Tuning a nanobody against PTS lactose/cellobiose transporter subunit IIA

The target is PTS lactose/cellobiose transporter subunit IIA, from the Terrabacteria group: MDEKNYEKAFQLIMNAGNSKSASVMAQEAAKKFDFDQADQHLKDAELEMRKAHQCQIDMIQQEAQGTPVEVNIILVHAQDHLTMAMMAMEQARELIEVYRILHKLMKQGEF

The starting binder is this nanobody, numbered sequentially along its chain: QVQLQESGGGSVQAGGSLRLSCVASGSTSGIKWMDWYRQAPGKQRELVAGITRTGSIYYGDFVKGRFTISRDNAKNTVYLQMDSLKPEDTAVYYCAAFAKSSGGGLITYWGHGTQVTVSS

In silico complex, binder last:
Amino acid sequence: MDEKNYEKAFQLIMNAGNSKSASVMAQEAAKKFDFDQADQHLKDAELEMRKAHQCQIDMIQQEAQGTPVEVNIILVHAQDHLTMAMMAMEQARELIEVYRILHKLMKQGEF
Amino acid sequence: QVQLQESGGGSVQAGGSLRLSCVASGSTSGIKWMDWYRQAPGKQRELVAGITRTGSIYYGDFVKGRFTISRDNAKNTVYLQMDSLKPEDTAVYYCAAFAKSSGGGLITYWGHGTQVTVSS
């Protein structure tokens, strides 16, 4: 069992989780029409997603330089976290745009 | 689907400067961020700098302060300005683009690399 691969898989899961949390916080901020905070949270989500993907790059590079990486349940689980975090980030981006449009319409309509 | 073309590598004396360029073509709308990596002989490939879709910039710890990444969105081009070059900066420098695949996953596209050689 390759200890370095487990470390990278756990680090990937942590960074993906941080990215997903930032995406949720971006949506919550946009729901309150706080677009400065929403934009900042989305930037944080992007940076955490990049860190999660770096772990995947490192594992691929390690395989290319040595013994092939054995696929196991922990590695598969880590990839699921990466995919879920990416989907959450894309959803947050779209929802922020929707709330921006809604906010503009509310101001123009002067309820 | 994304093609990356690097340019600007070469030989320079210690203390000199080089500017690398990476032009992305093809299906570029899905790119989430673009990075520069480097690999010296016998060493692992390491992050030099990157820039996200929203413009957030990050650097590898060892090169922060000497290198500057920038982007021209109209040309789909990312630049790496390398100043105060040292012999230990000698490596092949790779452009990478991190993008969403048609299947929903994230894919890294790599350029072929450009050699940077810094002589003492």
């Amino acid at each position: 069992m390759d200890e370095k691969n487990y470390e990278k898989a756990f680090q990937l899961i942590m960074n993906a989780g941080n990215s997903k949390s930032a995406s949720v916080m971006a949506q919550e901020a946009a729901k309150k029409f706080d677009f400065d905070q929403a934009d900042q949270h989305l930037k944080d989500a992007e940076l955490e997603m990049r860190k999660a993907h770096q772990c995947q790059i490192d594992m691929i590079q390690q395989e290319a330089q040595g013994t092939p990486v054995e696929v196991n349940i922990i590695l598969v689980h880590a990839q699921d976290h990466l995919t879920m975090a990416m989907m959450a980030m894309e959803q947050a981006r779209e929802l922020i745009e929707v709330y921006r449009i809604l906010h503009k319409l509310m101001k123009q309509g002067e309820f | 689907q994304v093609q990356l073309q690097e340019s600007g590598g070469g030989s320079v004396q210690a203390g000199g400067s080089l500017r690398l360029s990476c032009v992305a073509s093809g299906s570029t709308s899905g790119i989430k961020w673009m990075d520069w990596y480097r690999q010296a002989p016998g060493k692992q490939r390491e992050l030099v700098a990157g820039i996200t879709r929203t413009g957030s910039i990050y650097y590898g710890d060892f090169v922060k302060g000497r290198f500057t990444i920038s982007r021209d969105n109209a040309k789909n081009t990312v630049y790496l300005q390398m100043d105060s070059l040292k012999p230990e900066d000698t490596a092949v420098y790779y452009c990478a683009a991190f993008a969403k695949s048609s299947g929903g996953g994230l894919i890294t596209y790599w350029g072929h690399g450009t050699q940077v050689t810094v002589s003492s």

All structures and binding effects here come from calculation, not from measurement.

What happens when p.Thr52Lys and p.Tyr58Arg in the binder's CDR2 loop join p.Leu106Gly in CDR3? Computed binding goes down. In the parent, Thr52 hydrogen-bonds to target Glu46, Tyr58 rests against target Leu47 and Arg50, and Leu106 covers target Leu82 and Met86. The mutant cannot be placed reliably, but arginine may repel Arg50, and glycine has no side chain to bury.

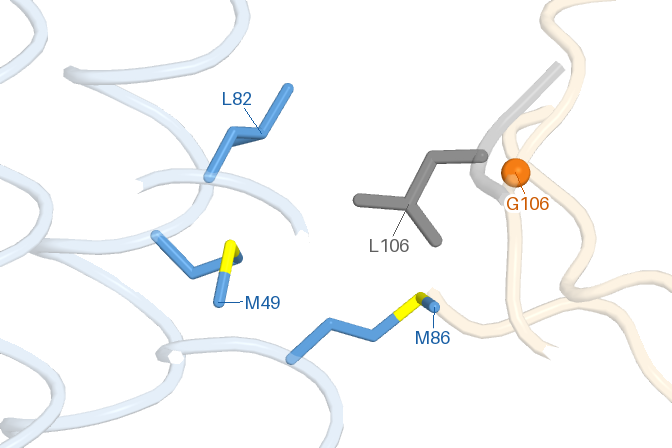
The p.Leu106Gly site overlaid on the parent's pose, with the old residue gray, the new one orange, and target Met49, Leu82 and Met86 blue. Throughout, dashed lines are the polar contacts of just the one model drawn; a bond that most other predictions lack is treated as absent in the text.

How about p.Asp35Asn in CDR1, with p.Thr52Arg and p.Thr54Val in CDR2? The calculation disfavors them and finds no dependable pose. Both parent threonines hydrogen-bond to target Glu46, so losing their hydroxyls is a plausible cost, even with a complementary charge at position 52.

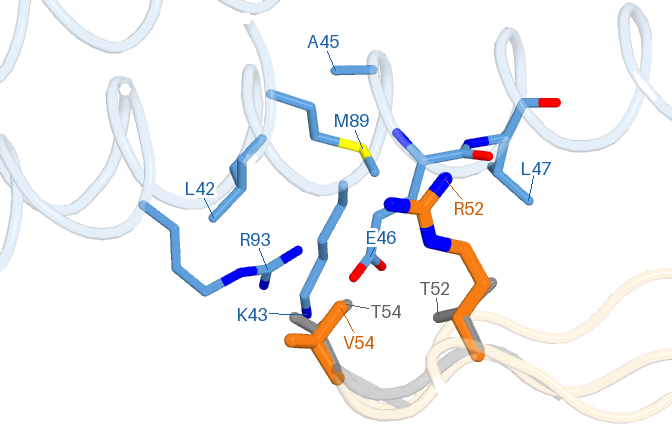
Mutations p.Thr52Arg and p.Thr54Val overlaid on the parent's pose, near target Lys43, Glu46 and Leu47.

What does p.Asp35Val do alone? It is predicted to diminish binding. The binder's Asp35 only grazes target Arg50, yet without it the pose becomes uncertain. A negative charge near that arginine may matter more than the light contact suggests.

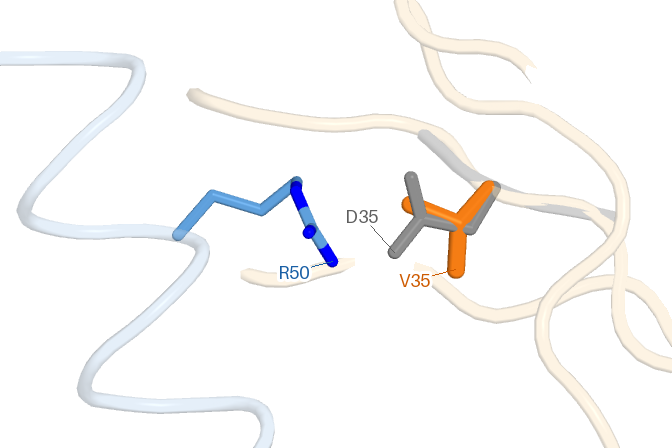
Mutation p.Asp35Val overlaid on the parent's pose, beside target Arg50.

How do p.Thr52Lys, p.Thr54Gln and p.Leu106Trp fare together? Predicted binding is reduced. Longer side chains replace both threonines that bond to target Glu46, and a bulky ring replaces the leucine on target Leu82 and Met86. Crowding is possible, though there is no trustworthy pose to show it.

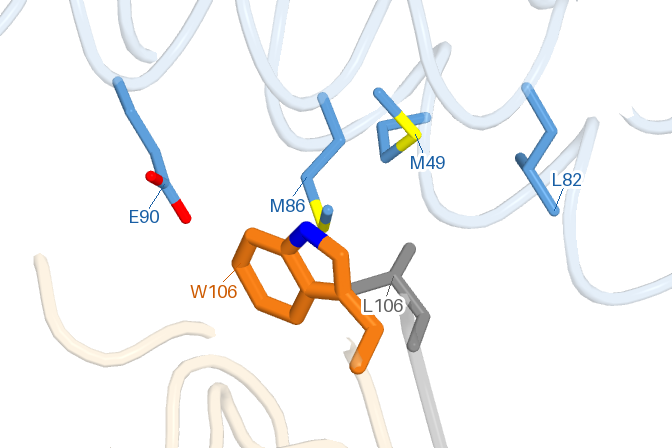
Mutation p.Leu106Trp overlaid on the parent's pose, near target Met49, Leu82, Met86 and Glu90.

What follows from p.Tyr58Trp, p.Phe98Asn and p.Leu106Gly? Computed binding falls, and the new contacts are unresolved. The parent's Phe98, in CDR3, lies against target His53. Removing it along with Leu106 strips away nonpolar surface, which a larger ring near target Leu47 and Arg50 apparently cannot offset.

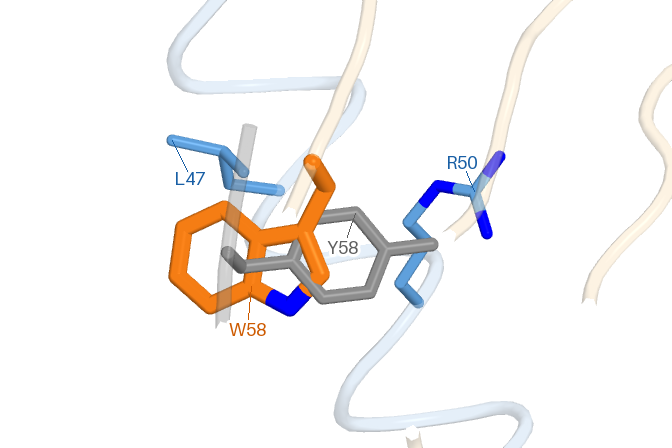
Mutation p.Tyr58Trp beside target Leu47 and Arg50.

And p.Phe98Asn, p.Gly105Ser and p.Leu106Trp, all in CDR3? This mutant is disfavored by the calculation. The parent's Gly105 just brushes target Met86, which Leu106 covers. Added bulk there, or losing the ring against target His53, could be responsible, but the placement is too uncertain to say.

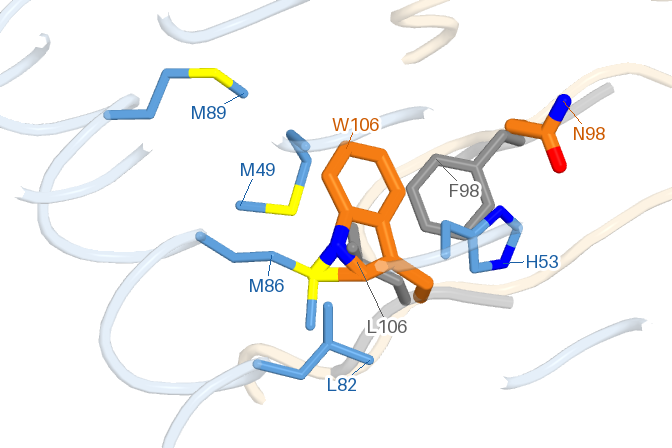
Mutations p.Leu106Trp and p.Phe98Asn near target Met49, His53, Leu82 and Met86.

What is the effect of p.Ser56Lys, p.Phe98Lys and p.Thr108Ser? They are predicted to diminish binding, and no clear pose emerges. In the parent, Ser56 touches target Leu47, while Phe98 contacts target His53 and Thr108 hydrogen-bonds to it. Serine keeps a hydroxyl, so the likelier cost is putting two charged lysines at packing positions.

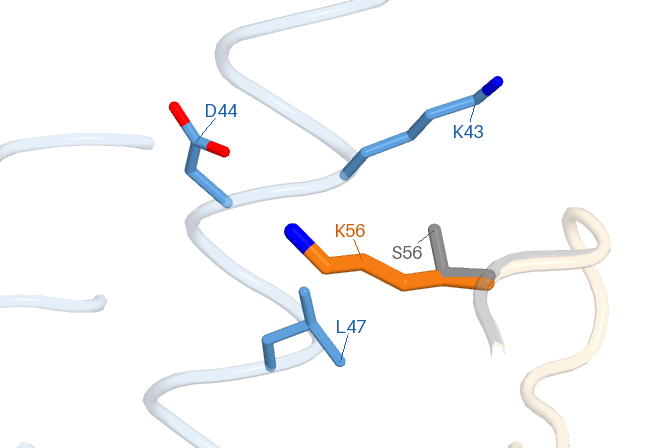
Mutation p.Ser56Lys overlaid on the parent's pose, near target Lys43, Asp44 and Leu47.

What if p.Trp33Phe in CDR1 is paired with p.Tyr58Ala? Computed binding drops. The parent's Trp33 lies across target Met49, Arg50 and His53, and Tyr58 also meets Arg50. Shrinking both may leave this stretch of helix poorly covered, although the mutant's contacts cannot be established.

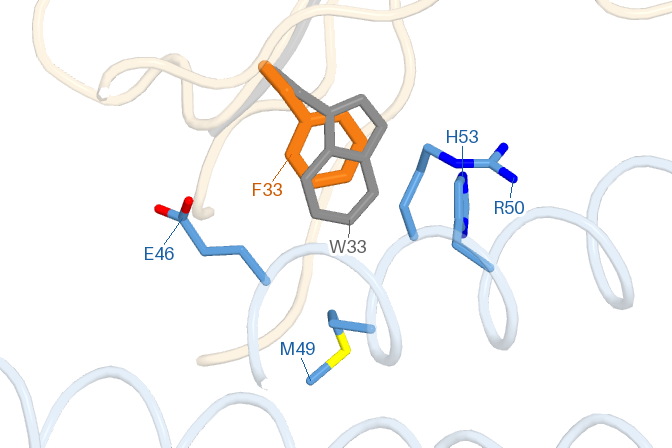
Mutation p.Trp33Phe overlaid on the parent's pose, with target Glu46, Met49, Arg50 and His53.

What if p.Trp33Phe is paired with p.Lys100Arg in CDR3? Predicted binding is improved, and this mutant becomes the parent. Phe33 keeps the tryptophan's three packing partners, while Arg100 forms a salt bridge with target Glu90, which lysine hardly reaches. The binder's Asp35 and framework Tyr37 also gain contacts with target Arg50. Phenylalanine is thus acceptable here, which casts suspicion on p.Tyr58Ala in the previous mutant.

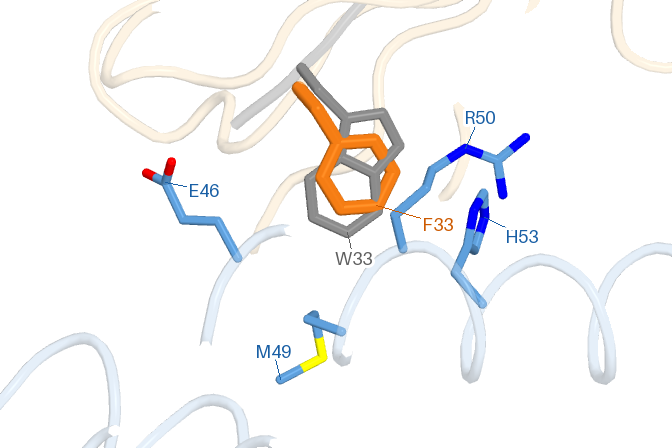
Mutation p.Trp33Phe among target Glu46, Met49, Arg50 and His53.

How does CDR2 respond to p.Thr52Ser, p.Arg53Ser and p.Ser56Asn? Computed binding goes up, and all three carry forward. The pose shifts, with Ser52 keeping the hydrogen bond to target Glu46 and Asn56 adding another in place of the old contact with target Leu47. Ser53 has no steady partner, but it removes a positive charge beside target Arg93. Both the extra bond and reduced repulsion may contribute.

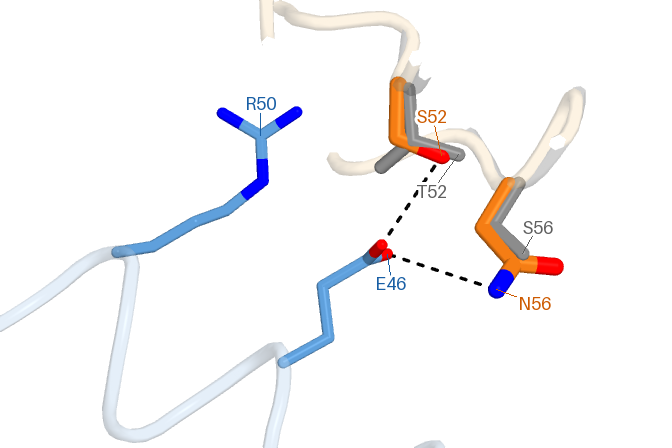
Mutations p.Thr52Ser and p.Ser56Asn near target Glu46 and Arg50, with the earlier binder overlaid on the new pose.

Where do p.Phe33Ile, p.Asp35Arg and p.Leu106Met lead? Predicted binding is greatly reduced. The parent's Asp35 forms a salt bridge with target Arg50, so reversing its charge probably brings repulsion. The binder adopts a different pose: Arg35 pairs with target Asp44, Ile33 meets target Gln37 and Gln40, and Met106 only skims target Lys43, away from the hydrophobic patch that leucine covers.

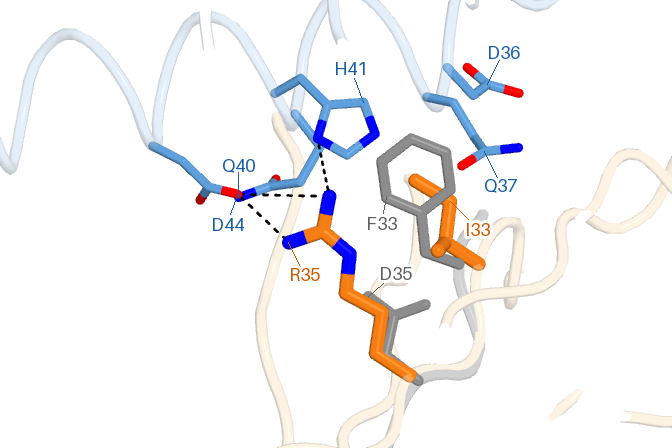
Mutations p.Phe33Ile and p.Asp35Arg near target Gln37, Gln40, His41 and Asp44, with the earlier binder overlaid on the new pose.

What comes of p.Ser52Asn, p.Thr54Arg and p.Gly105Leu? The calculation strongly disfavors them. Asn52 still bonds to target Glu46, and Leu105, like the glycine it replaces, makes only a glancing contact. The clearest suspect is Arg54, which keeps threonine's contact with target Arg93 but sets two positive charges side by side.

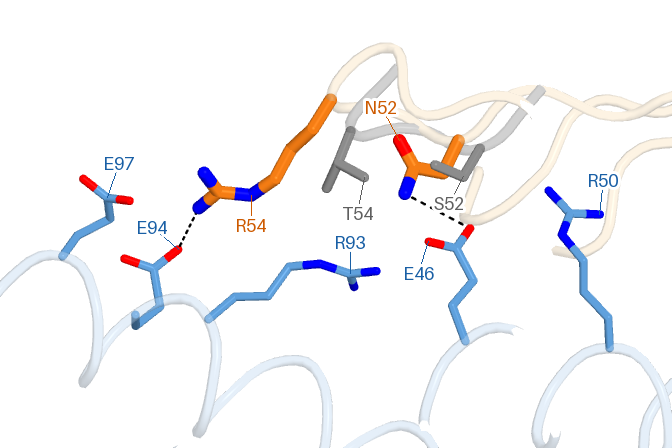
Mutations p.Thr54Arg and p.Ser52Asn near target Glu46, Arg50 and Arg93.

What does p.Lys32Asn in CDR1 do alone? It is predicted to boost binding, and it joins the parent. Lysine forms a salt bridge with target Glu90, whereas asparagine hydrogen-bonds to both Glu90 and Arg93 of the target and still touches its Met86. An amide both donates and accepts hydrogen bonds, which likely suits these oppositely charged neighbors. The binder's Ser53 also gains a bond to Arg93, and its Phe33 and Phe98 reach target Met89 and Met49, respectively.

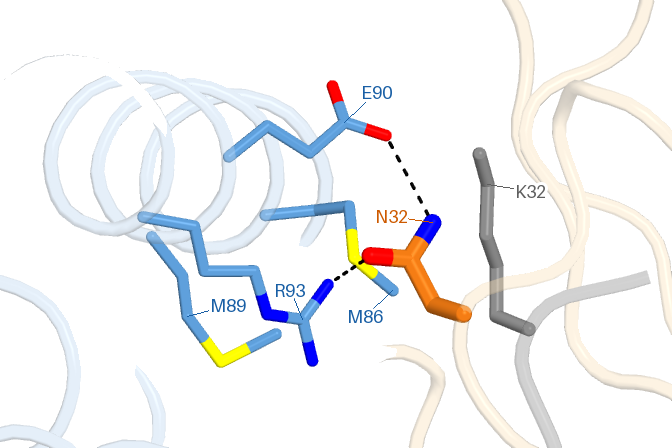
Mutation p.Lys32Asn with target Met86, Met89, Glu90 and Arg93.

How do p.Thr54Asn, p.Arg100Tyr and p.Leu106Gly compare with this parent? Computed binding goes down sharply. Tyr100 bonds to the backbone of target Met86 but gives up the salt bridge with target Glu90, which the binder's Asn32 also releases. Asn54 lacks threonine's bond to target Glu46, and Gly106 scarcely reaches target Leu82 and Met86. Any of these losses could contribute.

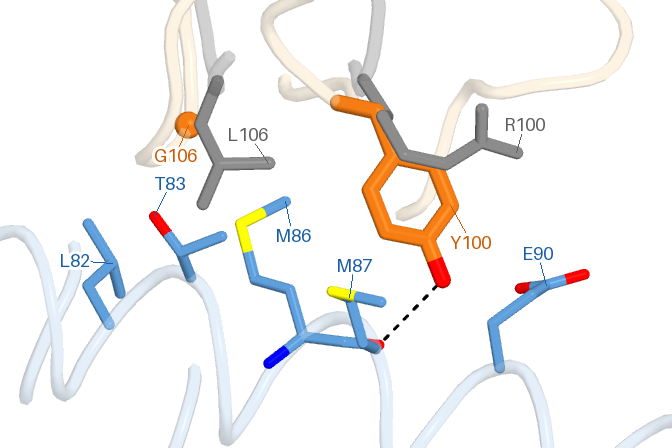
Mutations p.Arg100Tyr and p.Leu106Gly near target Leu82, Met86, Met87 and Glu90.

What about p.Met34Leu, p.Ile57Thr and p.Leu106Ala? The calculation favors this mutant, making it the parent. Binder positions 34 and 57 have no steady target contact before or after. Ala106 still sits against target Leu82 and Met86, and its backbone now bonds to target Gln56 and Thr83. A methyl group may let the loop approach while keeping packing that glycine cannot, though the other two mutations could act indirectly.

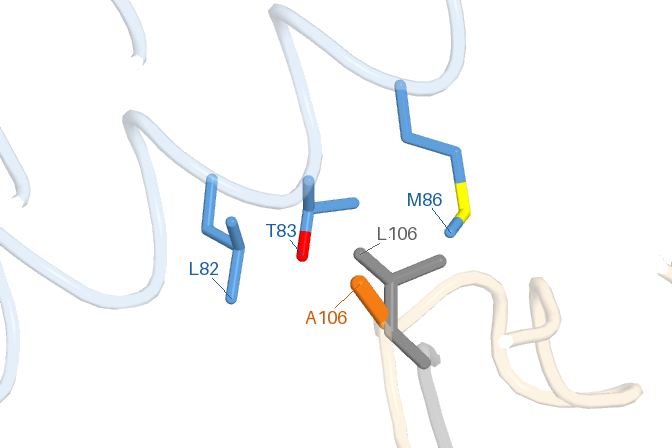
Mutation p.Leu106Ala with target Leu82, Thr83 and Met86.

How do p.Gly30Lys, p.Phe33Leu and p.Ile51Tyr play out? Predicted binding is reduced, so the parent stays. Binder positions 30 and 51 make little or no contact in either design. Leu33 keeps target Glu46, Met49 and Arg50 but misses Met89, and the binder's Ala106 loses its bond to target Gln56. New framework contacts with target His53 and Gln54 apparently do not compensate.

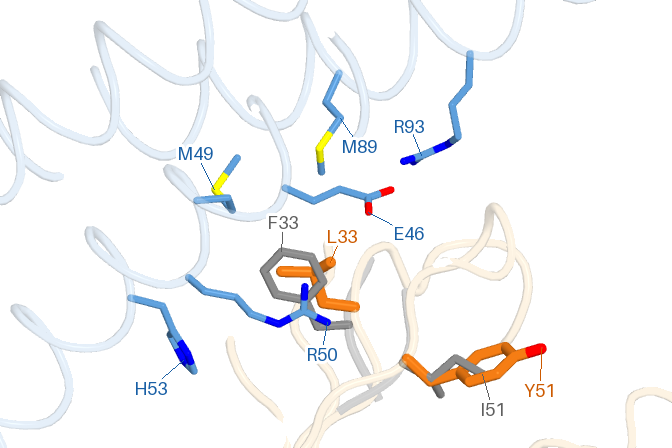
Mutations p.Phe33Leu and p.Ile51Tyr near target Glu46, Met49, Arg50 and Met89.

The best design carries p.Lys32Asn, p.Trp33Phe, p.Met34Leu, p.Thr52Ser, p.Arg53Ser, p.Ser56Asn, p.Ile57Thr, p.Lys100Arg and p.Leu106Ala. Its interface is modelled with confidence, and its predicted binding is far better than at the start.

Its sequence is: QVQLQESGGGSVQAGGSLRLSCVASGSTSGINFLDWYRQAPGKQRELVAGISSTGNTYYGDFVKGRFTISRDNAKNTVYLQMDSLKPEDTAVYYCAAFARSSGGGAITYWGHGTQVTVSS

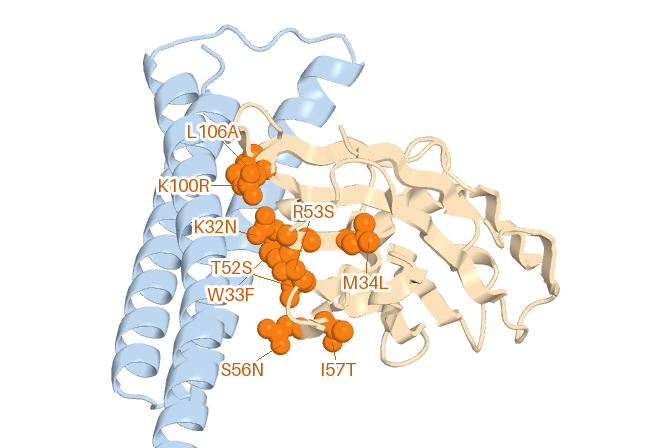
The final complex, with the target pale blue, the binder pale orange and the changed side chains as orange spheres.

What, then, does this target want? The predictions favor compact polar side chains around its Glu46 and Arg93: binder Ser52, Thr54 and Asn56 bond to the first, and Asn32 and Ser53 to the second. They also favor opposite charges in two places, binder Asp35 against target Arg50 and binder Arg100 against target Glu90. Only the preferences at binder positions 32 and 35 rest on single mutations, so the others are inferred from combinations.

For packing, the predictions favor the binder's aromatic Phe33, Tyr58 and Phe98 across the helix bearing target Leu47, Met49, Arg50 and His53. At binder position 106 they favor alanine, which touches target Leu82 and Met86 while its backbone forms hydrogen bonds. They disfavor designs that put positive charge beside target Arg50 or Arg93, long side chains at binder positions 52 and 54, nonaromatic residues in place of those three rings, or glycine or tryptophan at position 106.